Reshaping a nanobody against a Staphylococcus sigma factor

A phenylalanine on a helix, surrounded by other aromatic side chains and several acidic ones, marks the site considered here. The target was a Sigma-70 family RNA polymerase sigma factor from Staphylococcus, or possibly one domain of it. All structures and all verdicts of better or poorer came from computation, and none from measurement.

Target sequence: MNYDKATLRKFILNYHSIQKNDEVSDNNDNLDDFFEINNQEETNLFDENNIEEVIFYNELENIVERVGTDKEYFIFILLTEGYSYKEIGDVFNVTAGRIGQMFNNLLEKLS

Starting nanobody: QVQLQESGGGLVQAGGSLRLSCAASGRSFRLLNMGWYRQAPGKEREFVATILSAGPTYYADSVKGRFTISRDNAKNTVYLQMNSLKPEDTAVYYCAASRIVDIRLLGAVPSQYQYWGQGTQVTVSS

Here is the predicted structure of the unmutated complex.
């Protein structure tokens, strides 16, 4: 992985917001049918506009599955789904700070 | 891509025990969150237990202290040990799996599970 830790952290913690925007984009195809030759292209454009992020996510997820512990993988999945450190910590009966430390350890393995 | 097969159901008298098994096919079993649900005739599918890929377990209040969920990652199998069975435990029991569950709901919403077994009947006679 050729990315620095700060870049990976930002991507992981914000991935949920990217996915949320994709869902919003899918609900407006009817209006665009009347204005654009590229109606089908517009639907594909929303998917394609996020396709680089999804490709990177899938690559990153495969690496985390390979190099992370089971807890680190679980933390990664939940962070990309938008859960807070506190919410994840409640699952393991540990503090949010402990989850942050475990996430930082995973980031060291990826960078 | 993941297939689930339940076994171990049957007829048992009240106060008895059964152990359900759910065998999963696939290479990523250790990463799956697994659950048991049940459905009695005329009722909605009801949460029974969840075991997260990372290990934590959760139970419906109606089964706490009587049922135990566990997993054996070497055998790709999830178990539900059911003790002190009651007639109201009579239902079809379903195994479910997903990589992602809503932890705020403790995996108690069936629509969050990607994969389901065909079910195994448990009948508890009085």
């Amino acid at each position: 992985m050729n990315y620095d830790k700060a870049t990976l952290r930002k991507f992981i913690l914000n991935y949920h917001s990217i996915q949320k925007n994709d869902e919003v984009s899918d609900n407006n195809d009817n209006l665009d049918d009347f204005f654009e030759i590229n109606n089908q292209e517009e639907t594909n454009l929303f998917d394609e506009n996020n396709i680089e992020e999804v490709i990177f996510y899938n690559e990153l997820e495969n690496i985390v599955e390979r190099v992370g512990t089971d807890k680190e993988y679980f933390i990664f999945i939940l962070l990309t789904e938008g859960y807070s450190y506190k919410e994840i910590g409640d699952v393991f009966n540990v503090t949010a700070g402990r989850i942050g430390q475990m996430f930082n350890n995973l980031l060291e393995k990826l960078s | 891509q993941v297939q689930l097969q339940e076994s171990g159901g049957g007829l048992v008298q009240a106060g008895g025990s059964l152990r359900l098994s759910c065998a999963a096919s696939g290479r990523s079993f250790r990463l799956l969150n697994m659950g048991w649900y049940r459905q009695a005739p005329g009722k909605e599918r009801e949460f029974v237990a969840t075991i997260l890929s990372a290990g934590p377990t959760y139970y419906a209040d109606s089964v706490k202290g009587r049922f135990t969920i566990s997993r054996d990652n070497a055998k790709n199998t999830v178990y539900l040990q059911m003790n002190s069975l009651k007639p109201e435990d009579t239902a079809v029991y379903y195994c479910a799996a997903s990589r992602i569950v809503d932890i705020r709901l403790l995996g108690a919403v069936p629509s969050q599970y990607q994969y389901w077994g065909q079910g195994t009947q448990v009948t508890v006679s009085s």

Numbering runs sequentially along each chain, without an antibody scheme. The phenylalanine, target F74, initially lay against L52 and A54 of the binder's CDR2, while CDR1 approached target E65 and D70, and CDR3 reached target Y83 and E87. Each round altered the best design so far, called the template.

1. The CDR3 replacement I103W weakened predicted binding. The isoleucine had nestled among target L78, Y83, E87 and V91, and the variant could not be placed on the target with confidence. An indole may be too large for this mostly nonpolar patch.

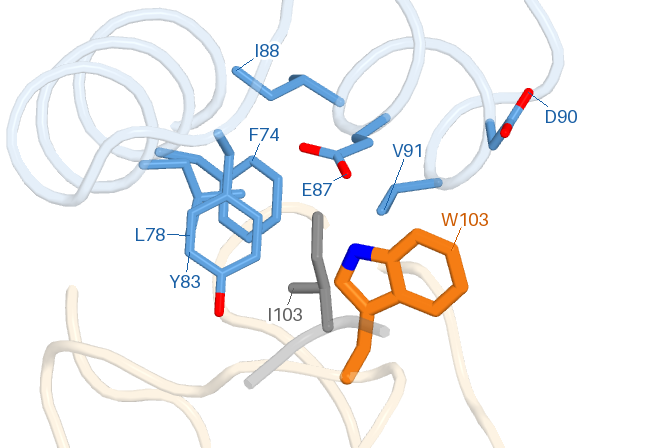
I103W among target F74, L78, Y83, E87 and V91, with the old side chain gray, the new one orange and target residues blue. Throughout, dashed lines are the polar contacts of just the one model drawn; some don't hold up in repeat predictions, and the text doesn't count them.

2. With F29S in CDR1, predicted affinity rose, and the variant became the template. The phenylalanine had made no steady contact, and the serine only grazed target E65. Nearby, binder R30 settled against E65 and binder L32 against target Y73 and I77, while binder L31 lost its packing and binder R99 its salt bridge to target E61. Removing the ring probably let the loop sit differently.

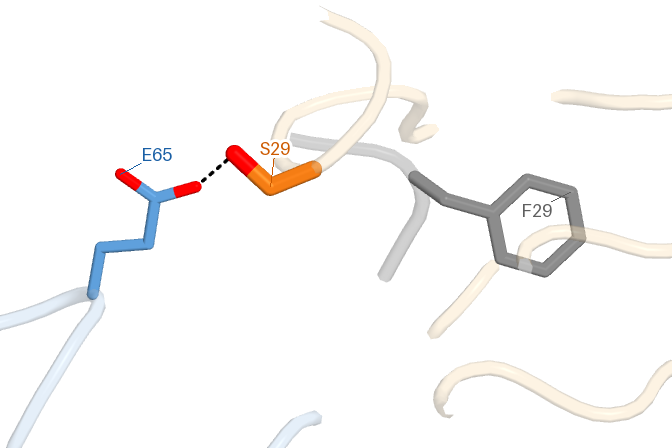
F29S beside target E65, with the old binder laid onto the new pose.

3. L32W, also in CDR1, gave a poorer predicted binder. Leucine had rested on target Y73, F74 and I77, whereas tryptophan found no lasting partner. Binder L31 regained its earlier contacts, but binder framework residue N73 lost a hydrogen bond to target D70. The larger ring apparently could not take the leucine's place.

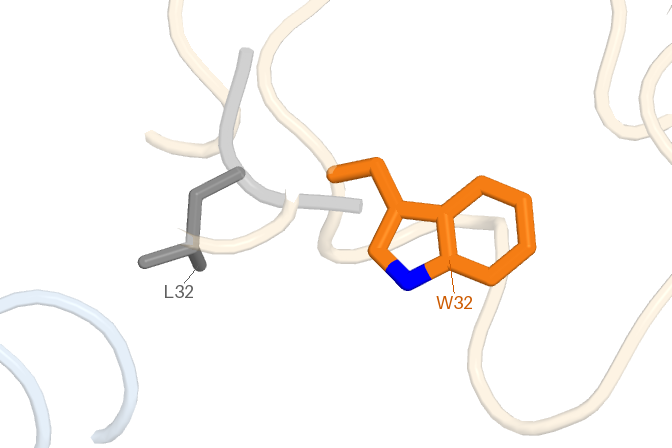
L32W, with the old binder laid onto the new pose and no target residue near enough to draw.

4. I100Y in CDR3 left predicted binding about the same, and the template was kept. Both side chains merely brushed target E81, suggesting a position at the margin of the interface.

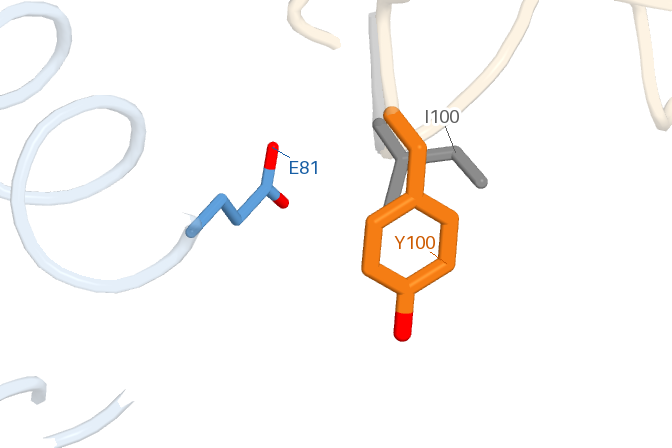
I100Y beside target E81.

5. After A54M in CDR2, predicted affinity fell sharply. Alanine had fitted against target K71, F74 and F92, and the methionine variant had no reliable pose. A space that suits a methyl group plausibly cannot hold so long a side chain.

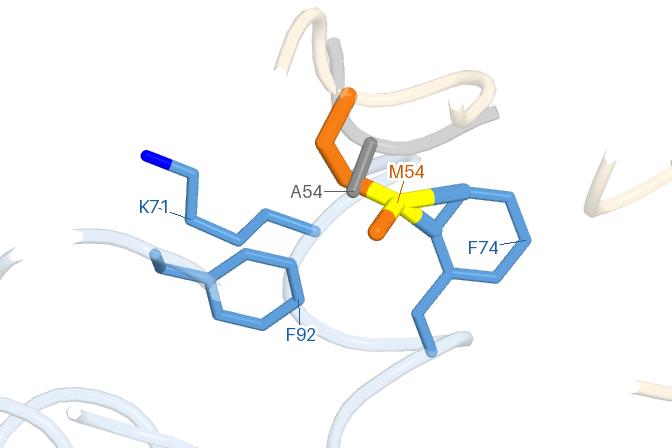
A54M with target K71, F74 and F92.

6. The CDR3 replacement D102L made predicted binding weaker. Aspartate had formed a hydrogen bond with target Y83, which leucine scarcely reached. A hydrocarbon side chain cannot make that bond, and this was the likely cost.

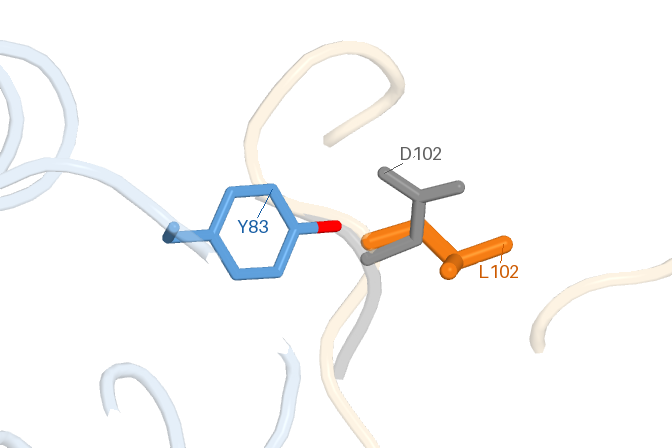
D102L beside target Y83.

7. A54P in CDR2 produced a better predicted binder and was carried forward. Proline met the same target residues as alanine, K71, F74 and F92, and binder N73 lost its packing on target D70, so the contacts do not explain the gain. Unlike methionine, proline is compact, and it may have stiffened the loop while still fitting.

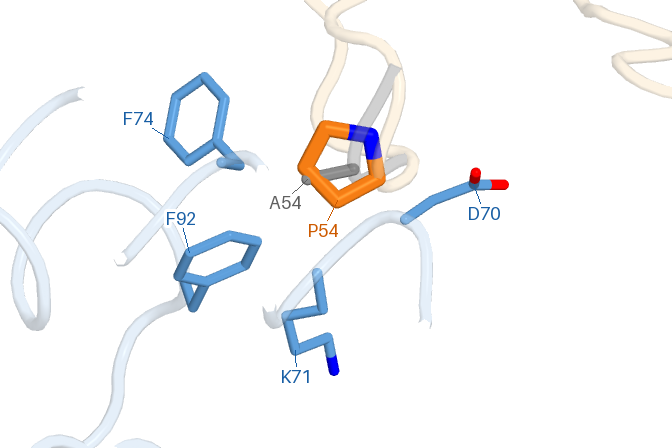
A54P with target D70, K71, F74 and F92.

8. S28T and N33I, made together in CDR1, raised predicted affinity, and both entered the template. Neither position touched the target steadily before or after. Elsewhere, binder I103 gained contact with target F74, and binder L32 left target I77. An indirect effect on loop shape is possible, but neither replacement can be credited alone.

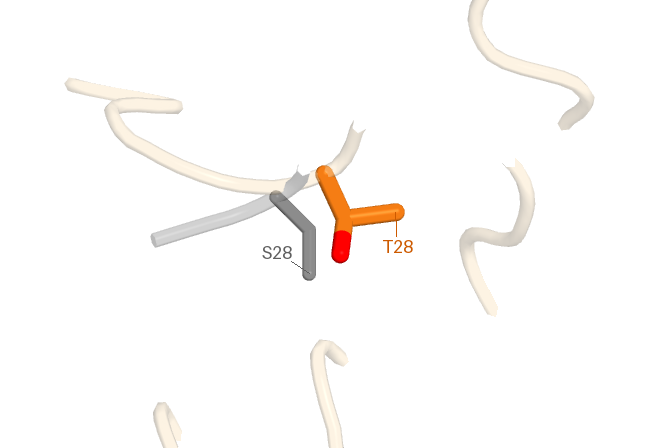
S28T, with no target residue near enough to draw.

9. Pairing I100N with D102N in CDR3 made little difference to predicted binding, and neither was retained. Binder N100 skimmed target E81, while N102 preserved the hydrogen bond to target Y83. Set beside round 6, this suggests that hydrogen bonding mattered more at position 102 than negative charge.

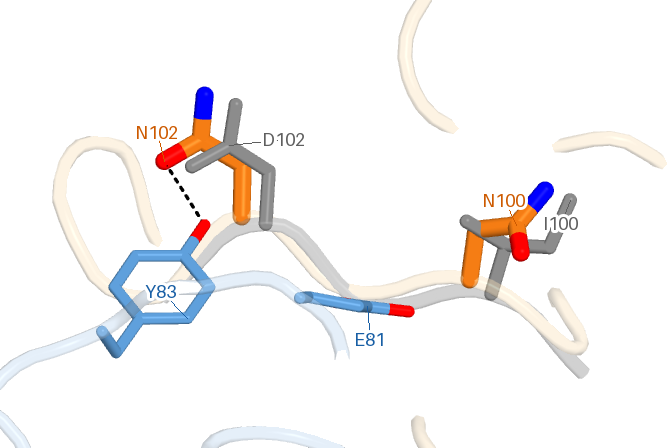
I100N and D102N with target E81 and Y83.

10. With P56S in CDR2, predicted affinity fell. Proline had lain against target V91 and F92, and serine instead formed a hydrogen bond to the V91 backbone. The polar bond seemingly did not repay the loss of nonpolar packing, or perhaps of proline's rigidity.

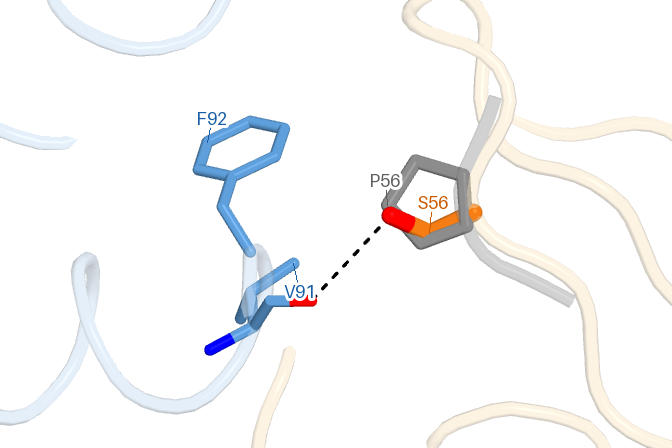
P56S with target V91 and F92.

11. P56L in CDR2 and R104E in CDR3 together yielded a far poorer predicted binder. In the template, proline covered target V91 and F92, and arginine leaned on target Y83 while forming a salt bridge with target E87. The variant could not be confidently positioned. Glutamate might be repelled by E87 and leucine might crowd its neighbours, but the two effects were not separated.

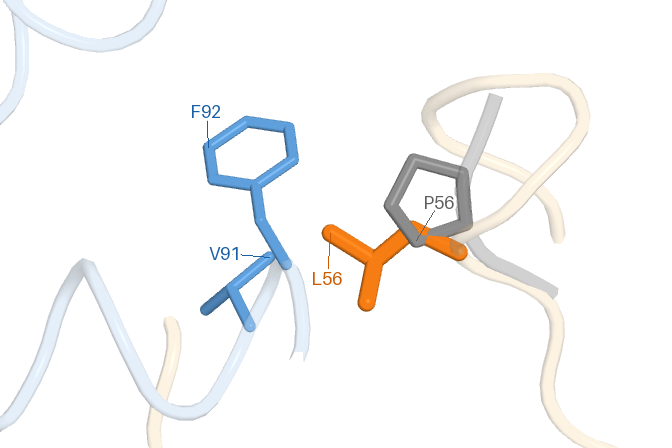
P56L with target V91 and F92, the variant laid onto the earlier design's pose.

12. R104W in CDR3 led to weaker predicted binding. Tryptophan lay against target E87 but kept neither the salt bridge nor the contact with target Y83. Binder P56 also parted from target V91, and binder I103 from target F74. Arginine probably suits this spot because it offers both a positive charge for the acid and a long stem for the ring.

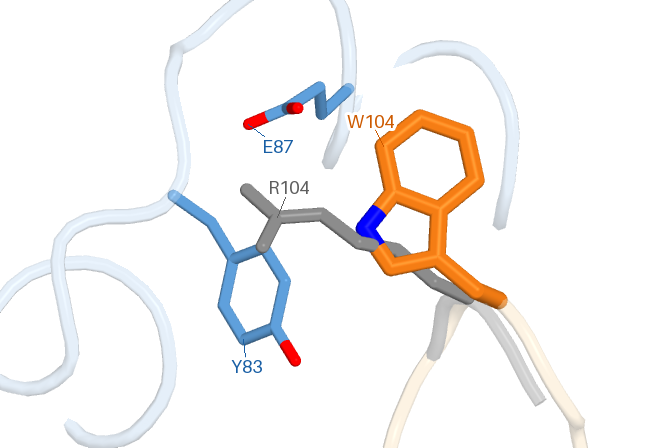
R104W with target Y83 and E87.

13. D102N alone left predicted affinity essentially level, and the template stood. The amide again bonded to target Y83, supporting the reading of round 9. Binder I103 lost its contact with target F74 at no evident cost.

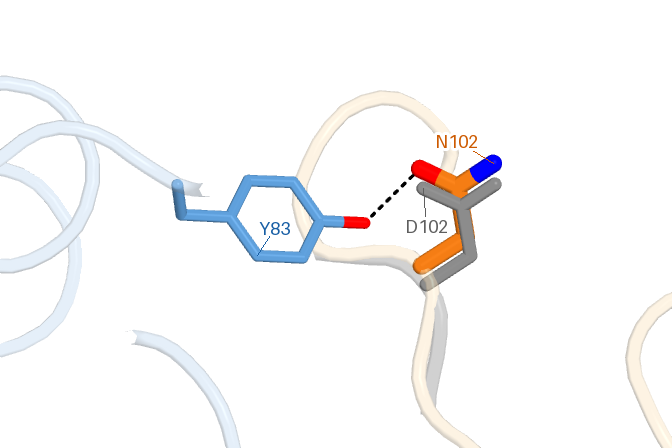
D102N beside target Y83.

14. A108R in CDR3 gave a comparable predicted binder and was not adopted. Neither side chain engaged the target steadily, so the added charge presumably found no partner, even on this acidic protein.

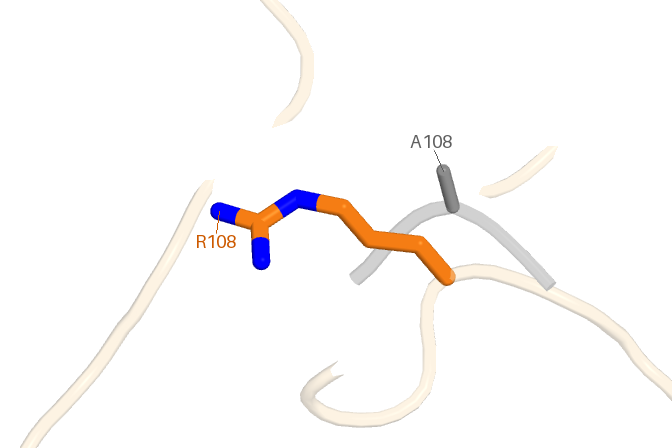
A108R, with no target residue near enough to draw.

15. When L32N in CDR1 was combined with V101G in CDR3, predicted binding became much weaker. Asparagine still touched target F74 but lost target Y73, and glycine gave up the valine's contact with F74, only grazing target Y83. Binder D102 and R104 lost their hydrogen bond and packing, respectively, with Y83. New contacts, from binder R99 to target E61 and binder I100 to target L78, did not compensate. Less nonpolar cover on the rings and a looser CDR3 are plausible causes, though each replacement's share is unknown.

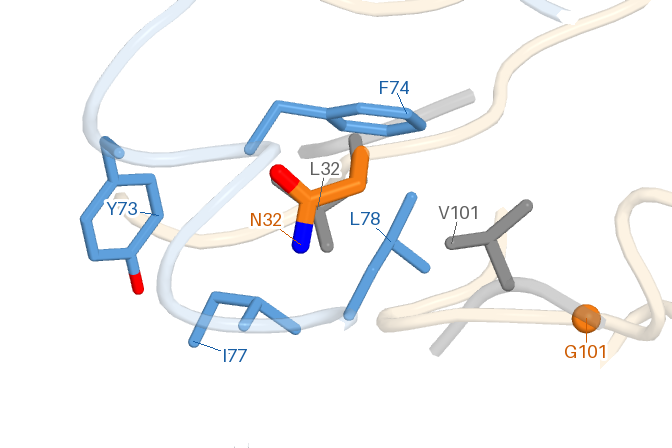
L32N and V101G with target Y73, F74, I77 and L78.

16. I100N alone had no appreciable effect on predicted affinity, and the template was unchanged. Isoleucine had no steady contact, and asparagine just reached target E81. As in round 9, binder L32 regained target I77 while binder I103 left target F74.

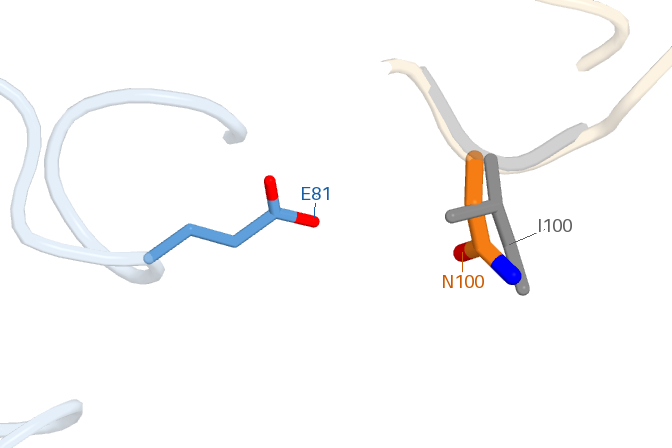
I100N beside target E81.

The best design was the template from round 8, carrying S28T, F29S, N33I and A54P. It was a far better predicted binder than the starting nanobody, and its interface was modelled with moderate confidence.

Final sequence: QVQLQESGGGLVQAGGSLRLSCAASGRTSRLLIMGWYRQAPGKEREFVATILSPGPTYYADSVKGRFTISRDNAKNTVYLQMNSLKPEDTAVYYCAASRIVDIRLLGAVPSQYQYWGQGTQVTVSS

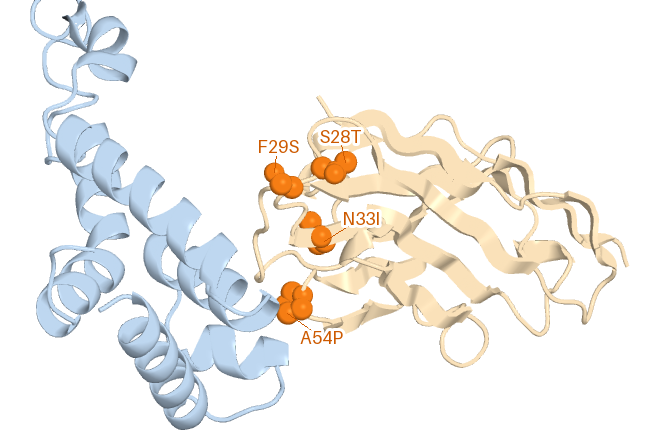
The final complex, with the target pale blue, the binder pale orange and side chains that differ from the start shown as orange spheres.

The predictions favored a binder that surrounds target F74 and its nonpolar neighbours with small or medium aliphatic side chains: L32, L52, P54, P56, V101 and I103. Beside this core, they favored a hydrogen-bonding aspartate or asparagine at binder position 102 for target Y83, and arginine at 104 for target E87. In the final model, binder R30 also formed salt bridges with target E61 and E65, and binder N73 bonded to target D70, although these two, like L52, were never varied. Serine was preferred to phenylalanine at binder position 29, the pair T28 and I33 helped without steady contact, and positions 100 and 108 tolerated what was tried. The predictions argued against bulky side chains at binder positions 32, 54 and 103, against trading the packing at 56 for a polar bond, and against giving up the hydrogen bond at 102 or the salt bridge at 104.